# Design review: a minibinder for an IS200/IS605 family transposase

The starting design was a 73-residue helical minibinder set against an IS200/IS605 family transposase from Bacillota, or possibly one domain of it. All structures and binding outcomes here were computed rather than measured.

Target sequence: MSYRTNRHSCYDLEYHLVVVTKYRHPVINGAFKDRLTELTYRIFEENFQCYVNEVNTDKDHIHILFEAPPQVALSSLVCSYKTVTARLLRKEFAEYLAPFYWKPYLWSRSYFVCTVSERNHELITEYIRNQRNKEKG

Starting design: DEEEERLKREGTELYNEEAAIAEDYLANRDKISVLEANQRLAKVLEGREELMEYMTDEQLFKLLEYRRQILSN

In silico complex, binder last:
Amino acid sequence: MSYRTNRHSCYDLEYHLVVVTKYRHPVINGAFKDRLTELTYRIFEENFQCYVNEVNTDKDHIHILFEAPPQVALSSLVCSYKTVTARLLRKEFAEYLAPFYWKPYLWSRSYFVCTVSERNHELITEYIRNQRNKEKG
Amino acid sequence: DEEEERLKREGTELYNEEAAIAEDYLANRDKISVLEANQRLAKVLEGREELMEYMTDEQLFKLLEYRRQILSN
Repeated sequence: MSYRTNRHSCYDLEYHLVVVTKYRHPVINGAFKDRLTELTYRIFEENFQCYVNEVNTDKDHIHILFEAPPQVALSSLVCSYKTVTARLLRKEFAEYLAPFYWKPYLWSRSYFVCTVSERNHELITEYIRNQRNKEKG
Repeated sequence: DEEEERLKREGTELYNEEAAIAEDYLANRDKISVLEANQRLAKVLEGREELMEYMTDEQLFKLLEYRRQILSN
């Protein structure tokens, strides 16, 4: 089935989100990466009713391929995601992040989001998967 | 310092506005749609996104729980 349902809609809305670390510091490694990935699934799926198809990280950015219901405001999702992950990761990894950030930074203010067509779904999924495999540290 | 305290107050003001919208929806689910509730939340946040950094942990995670509650309906 190529669409999803909730109480209010039937939809097939898929997106690619890219979020980049402030100053592109290469902090997304090891335990930090594992925790960020866990939080990504939790926030998107538990709090925003999204379905996460793929998560790929590089040392300075994260790529998320996800499906969202039309009731979700993407700007709210991204704002909450960036704020919550920064709050938790800075607390949990304070010593690890200290040499990189003198203020409570983690993410660049910008983000990139685009839609994914059904025709290109498999290719985008492979691109994201390959990004993680190439950059896995 | 003084600027940080001001931003914390403004963050709390934003939290109060978002919480009020969420609570209004949760009390009036038969009158307010999920789409409308989320549009109101997005509207109040517009241009104030950085204030969320100044919310307390309790405020921030309460807002996150509100999102789950609203979107589960």

The binder's helix 4 lay along a partly nonpolar stretch of the target. Its L60, F61 and L64 gathered around the target's V84, while L71 rested against F48, Q49, Q71 and V72. At the start of that helix, D57 formed salt bridges with the target's R87 and K91. Helix 3 covered the target's C79 and T83, and helix 2 met the loop carrying Q71.

Each mutant was compared with its parent, the best design up to that point. Changes always refer to binder residues.

## E53->L and D57->V

Predicted binding was weaker with E53->L in helix 3 and D57->V in helix 4. Leucine kept the backbone hydrogen bond to the target's R87 and added packing on T83. Valine lay against R87 but, having no charge, gave up the salt bridges to R87 and K91. The binder's L60, F61 and R68 also lost some packing. The missing charge pairs are a plausible cause, though the two changes were not separated. The parent was kept.

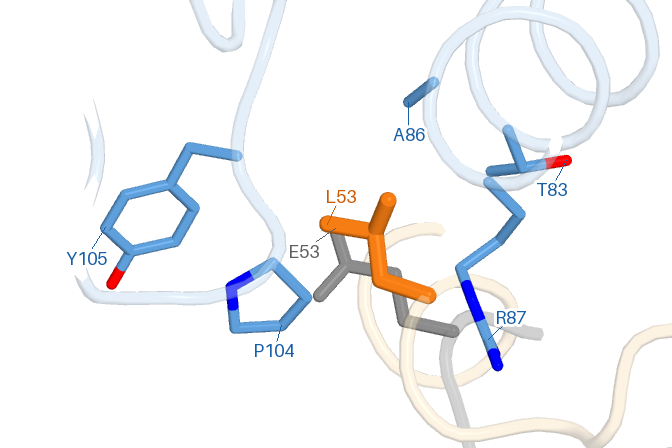
E53->L near the target's T83, R87 and P104, with the old side chain gray, the new one orange and target residues blue. Each close-up shows one of several predicted models, with close polar atoms joined by dashes; the text follows the consensus of the predictions, so the two can differ.

## A42->L

The change A42->L in helix 2 was expected to hurt. Alanine had only grazed the target's A73, S75 and S76. Leucine made firmer contact with A73, while the binder's R67 lost its hydrogen bond to S76. This small, partly polar patch may have little room for a bulky side chain, but the contacts did not establish that. Alanine stayed.

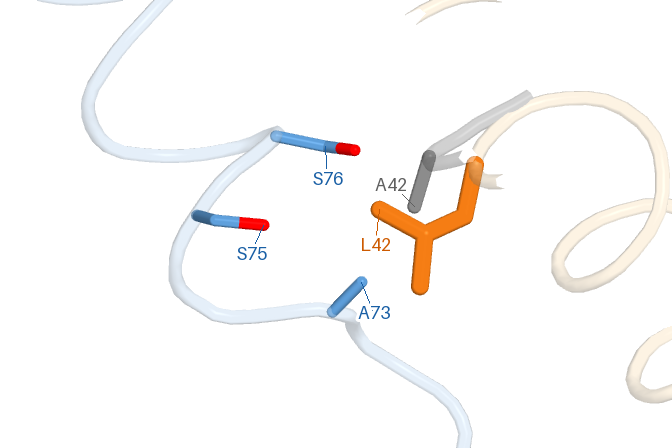
A42->L beside the target's A73, S75 and S76.

## N38->M

With N38->M, also in helix 2, predicted affinity rose. Asparagine had hydrogen-bonded to the backbone of the target's Q71, and methionine packed against that residue instead. A flexible nonpolar chain may suit this loop because it covers surface without the cost of stripping water from an amide. The bond from the binder's R67 to the target's S76 vanished here too, so its loss alone probably did not explain the A42->L result. This mutant became the parent.

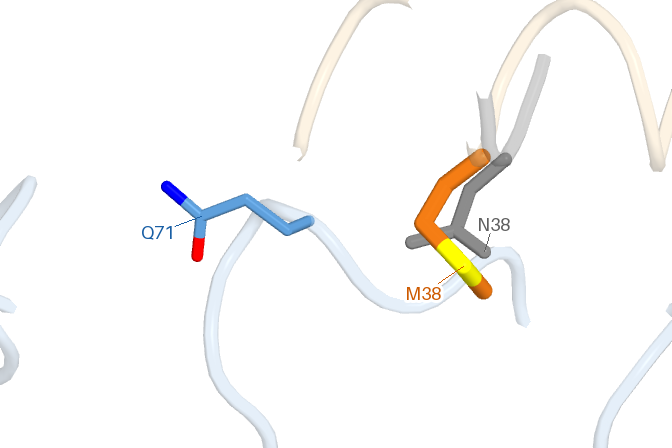
N38->M next to the target's Q71.

## D57->T and L64->Y

Pairing D57->T with L64->Y in helix 4 made predicted binding much weaker, and the mutant could not be placed reliably on the target. In the parent, D57 had paired with the target's R87 and K91, and L64 had nestled among I43, N47 and V84. Threonine lacks the charge for the first role, and tyrosine may be too large for the second. Either could have been responsible, and neither was kept.

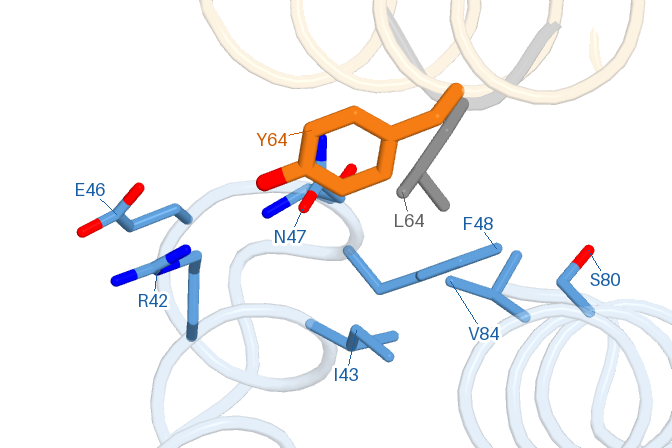
L64->Y, with the mutant laid onto the parent's pose, among the target's I43, N47, F48 and V84.

## L35->F and L71->I

Predicted affinity fell sharply with L35->F in helix 2 and L71->I in helix 4. Phenylalanine met the target's Q71 as leucine had, but the binder's nearby M38 lost its contact there. Isoleucine held on to F48 and Q49 while losing Q71 and V72. Its branch lies closer to the backbone, which may have kept it from spanning the site. The pair seemed to loosen the hold on the Q71 loop and was dropped.

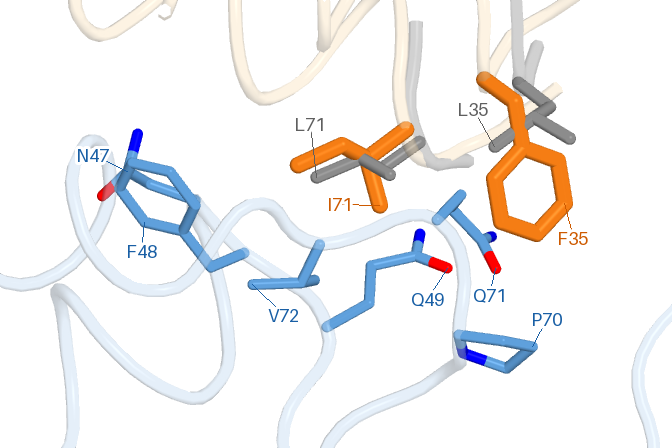
L71->I and L35->F around the target's F48, Q49, Q71 and V72.

## E65->P

Predicted binding was essentially unchanged by E65->P in helix 4. Glutamate and proline each only brushed the target's N47. The binder's M52 gained a backbone hydrogen bond to the target's R87 and F61 gained packing there, to no net benefit. Proline usually strains a helix, so this tolerance deserves caution. The parent stood.

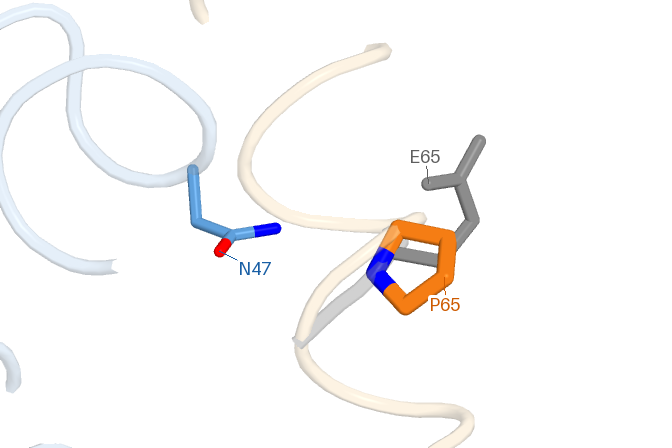
E65->P near the target's N47.

## L60->R

On its own, L60->R in helix 4 was expected to hurt badly, and no dependable pose emerged. Leucine had lain against the target's T83 and R87. Arginine would bring a positive charge next to R87 and put a strongly hydrated group where nonpolar packing had been, which likely explains the result. Leucine was retained.

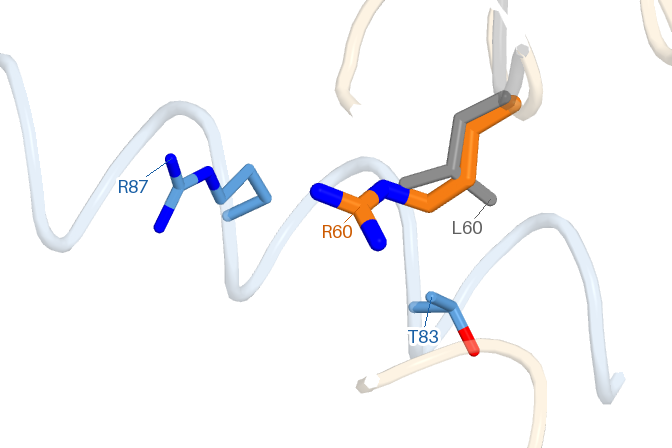
L60->R beside the target's T83 and R87.

## M55->W and D57->Q

The mutant carrying M55->W and D57->Q had far weaker predicted binding and no trustworthy placement. M55, in the loop before helix 4, had offered a backbone hydrogen bond to the target's R87, and a bulky tryptophan could disturb that turn. Glutamine can form hydrogen bonds but cannot replace the charge that D57 presented to R87 and K91. Their separate effects were unknown, and both were discarded.

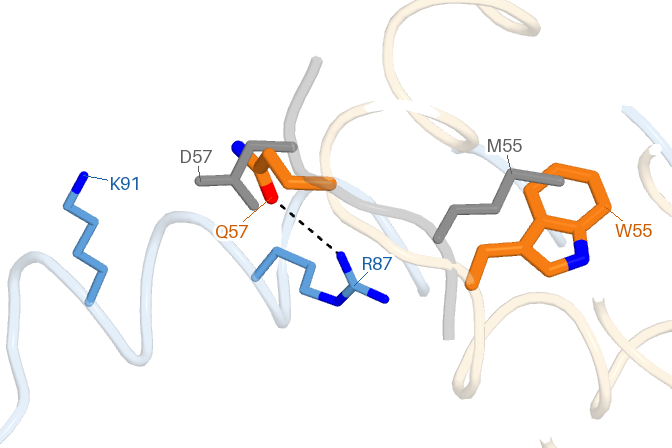
D57->Q and M55->W near the target's R87 and K91.

## L64->R

Predicted affinity dropped steeply with L64->R in helix 4, leaving the pose uncertain. Leucine had packed against the target's I43, N47 and V84, with a backbone hydrogen bond to N47. This single change showed that the position was sensitive by itself. Together with the tyrosine mutant, it suggested a snug, largely nonpolar site that takes poorly to bigger side chains with polar ends. The parent remained.

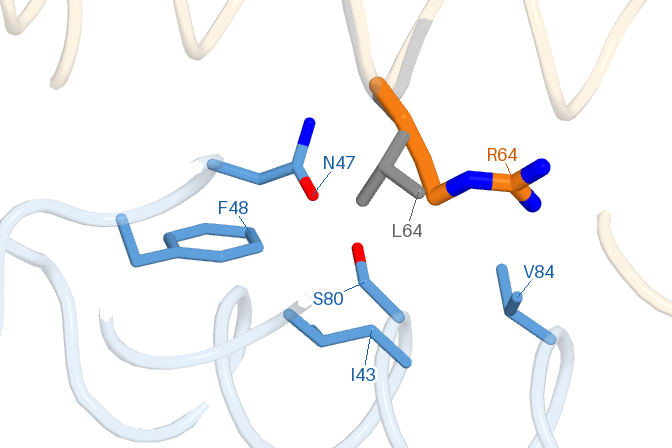
L64->R, with the mutant laid onto the parent's pose, among the target's I43, N47, F48 and V84.

## E50->D and R68->E

Together, E50->D in helix 3 and R68->E in helix 4 were expected to help. In the parent, E50 had only skimmed the target's R109, whereas the shorter aspartate formed a salt bridge with it. Glutamate at 68 kept arginine's packing on the target's E46 and N47 and the backbone-to-backbone bond with N47, and added another hydrogen bond to N47. These gains may have outweighed the loss of L64's bond to N47 and L71's contact with Q71. Neither change could be credited alone, and both entered the new parent.

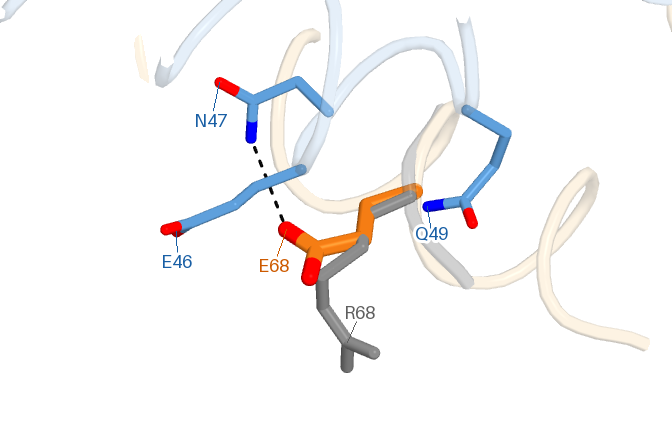
R68->E beside the target's E46, N47 and Q49.

## R67->Y and S72->K

Combining R67->Y and S72->K toward the end of helix 4 left predicted binding much weaker. The binder adopted a different pose. Arginine had rested on the target's F48, but tyrosine ended up on T83 and V84, hydrogen-bonded to R87. Lysine lost serine's hydrogen bond to Q49 and found no lasting partner. Because the whole binder had moved, these contacts said little about how either residue would fit the original site. The pair was set aside.

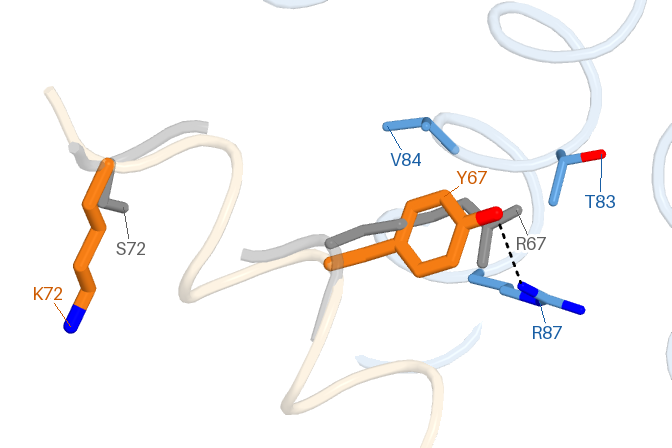
R67->Y and S72->K, with the parent laid onto the new pose, near the target's T83, V84 and R87.

## L60->I and L64->V

The helix 4 changes L60->I and L64->V brought a large fall in predicted affinity. Isoleucine kept the target's T83 but lost R87, and valine kept N47 but lost F48 and V84. The backbone bond between the binder's E68 and the target's N47 also disappeared. Both replacements are nonpolar, so leucine's reach and shape probably mattered. Side chains that branch near the backbone also tend to favor helices less. Both leucines stayed.

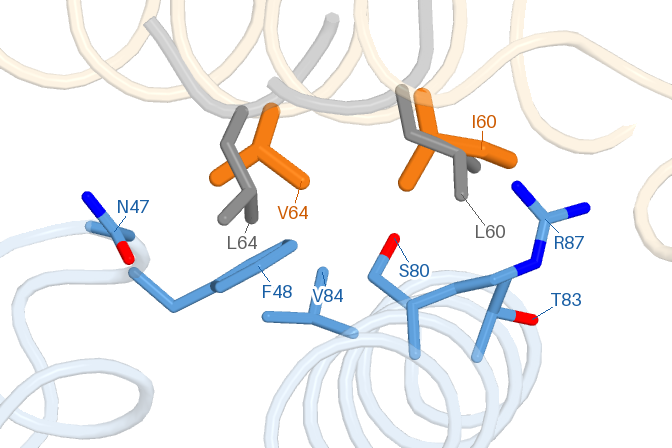
L64->V and L60->I facing the target's N47, F48, T83, V84 and R87.

## T56->Y and E68->K

Predicted affinity held about level with T56->Y, in the loop before helix 4, and E68->K. Like threonine, tyrosine hardly met the target's R87. Lysine lost glutamate's extra hydrogen bond to N47 but kept the backbone bond and the packing on E46 and N47. Tolerance of a charge reversal suggested that position 68 worked largely through contacts that many side chains allow. The parent was unchanged.

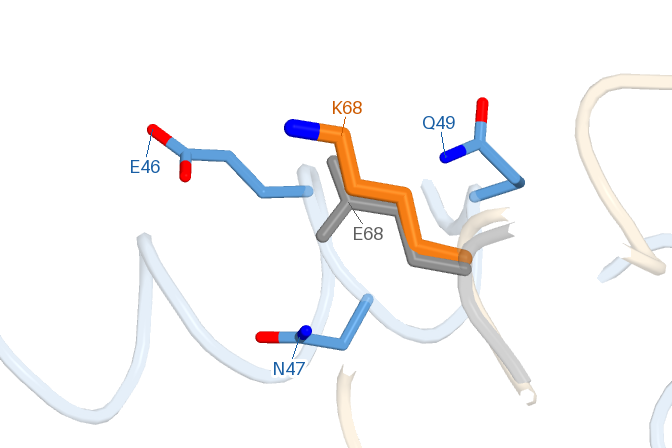
E68->K next to the target's E46, N47 and Q49.

## R67->Y and E68->R

Predicted binding grew stronger with R67->Y and E68->R in helix 4. This time tyrosine stayed at the target's F48 and also packed on S76, a plausible fit for an aromatic ring with a polar tip. Arginine, the starting residue at 68, kept the backbone bond and packing with N47. The binder's V34, M52 and L60 gained contact with the target's H8, T83 and V84 respectively, although L64 lost F48. Tyrosine's effect was not isolated and appeared to depend on the accompanying change. This mutant became the parent.

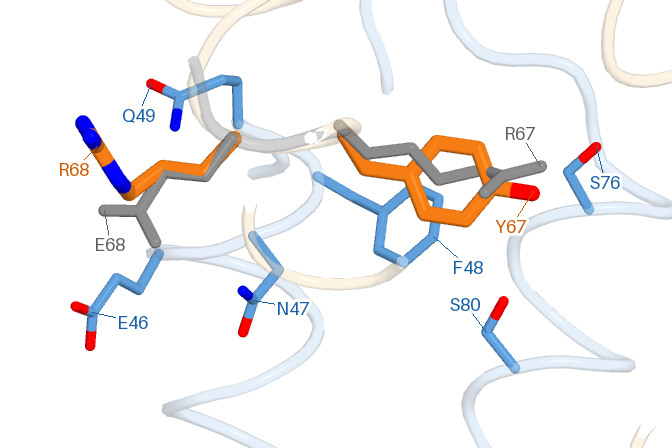
E68->R and R67->Y near the target's N47, F48 and S76.

## T56->I and D57->S

The pair T56->I and D57->S, at the entry to helix 4, was expected to hurt severely and gave no credible pose. T56 had made only glancing contact with the target's R87 and had earlier tolerated tyrosine. Serine could not reproduce D57's salt bridges to R87 and K91, making it the likelier cause, though isoleucine might also have disturbed the loop. Neither was carried forward.

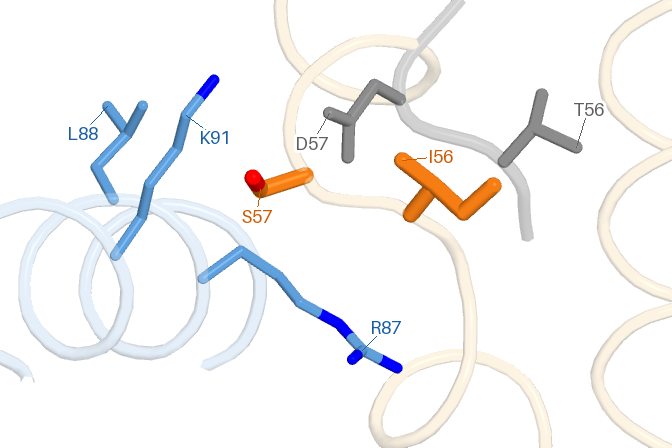
D57->S and T56->I beside the target's R87, L88 and K91.

## L35->R and S72->K

With L35->R in helix 2 and S72->K in helix 4, predicted binding stayed much the same. Position 35 shifted its packing from the target's Q71 to P70, and lysine lay against Q49 where serine had hydrogen-bonded. The binder's M52 gained the target's S80, while V34 and N73 lost H8. Lysine at 72 was therefore tolerable here, despite its poor earlier pairing with R67->Y. The parent was kept.

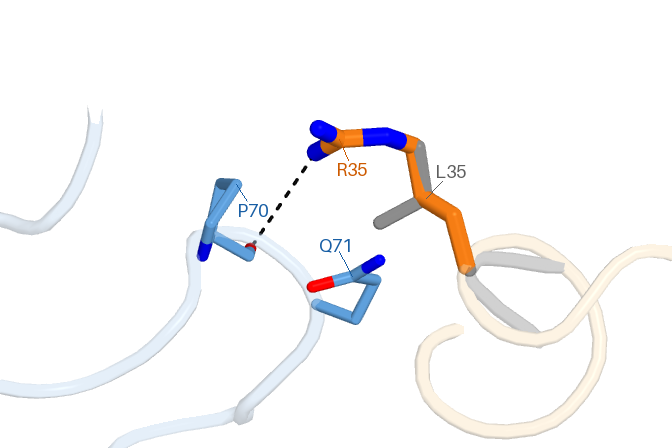
L35->R near the target's P70 and Q71.

## The final design

The best design came from the R67->Y and E68->R mutant and differed from the start by N38->M, E50->D and R67->Y. Its predicted binding was far stronger than the starting design's, and its interface was modelled with confidence.

Final design: DEEEERLKREGTELYNEEAAIAEDYLANRDKISVLEAMQRLAKVLEGREDLMEYMTDEQLFKLLEYYRQILSN

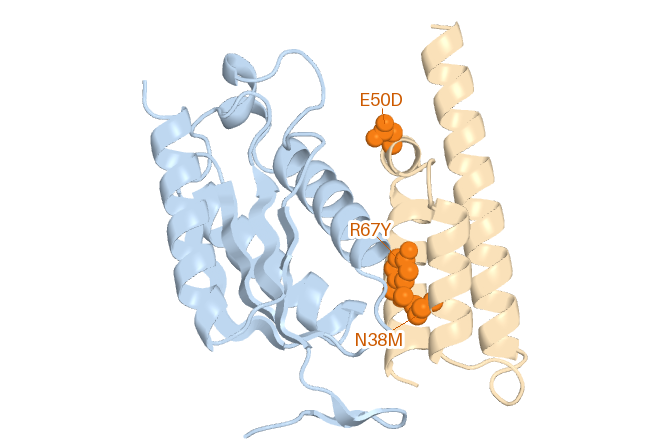
The final complex, with the target pale blue, the binder pale orange and side chains that differ from the start as orange spheres.

## What the predictions favor

The predictions favored leucines at binder positions 60 and 64, over the target's T83, V84, R87 and N47. Arginine at either position, or the isoleucine and valine pair, greatly weakened predicted binding. They also favored aspartate at 57 facing the target's R87 and K91. Every mutant that removed it fared worse, although each carried a second change.

Around that core, the preferred binder residues were methionine at 38 against the target's Q71, a small alanine at 42, and leucine at 71 spanning F48 to V72. Aspartate at 50 near the target's R109 and tyrosine at 67 on F48 and S76 belonged to the best design. Support for positions 50, 67 and 71 came only from paired changes.

Binder position 68 accepted either charge while keeping its backbone bond to the target's N47, and positions 35, 56, 65 and 72 tolerated change in some settings. The predictions argued chiefly against neutralizing position 57, adding bulk at 42, and altering the shape or polarity of the helix 4 leucines.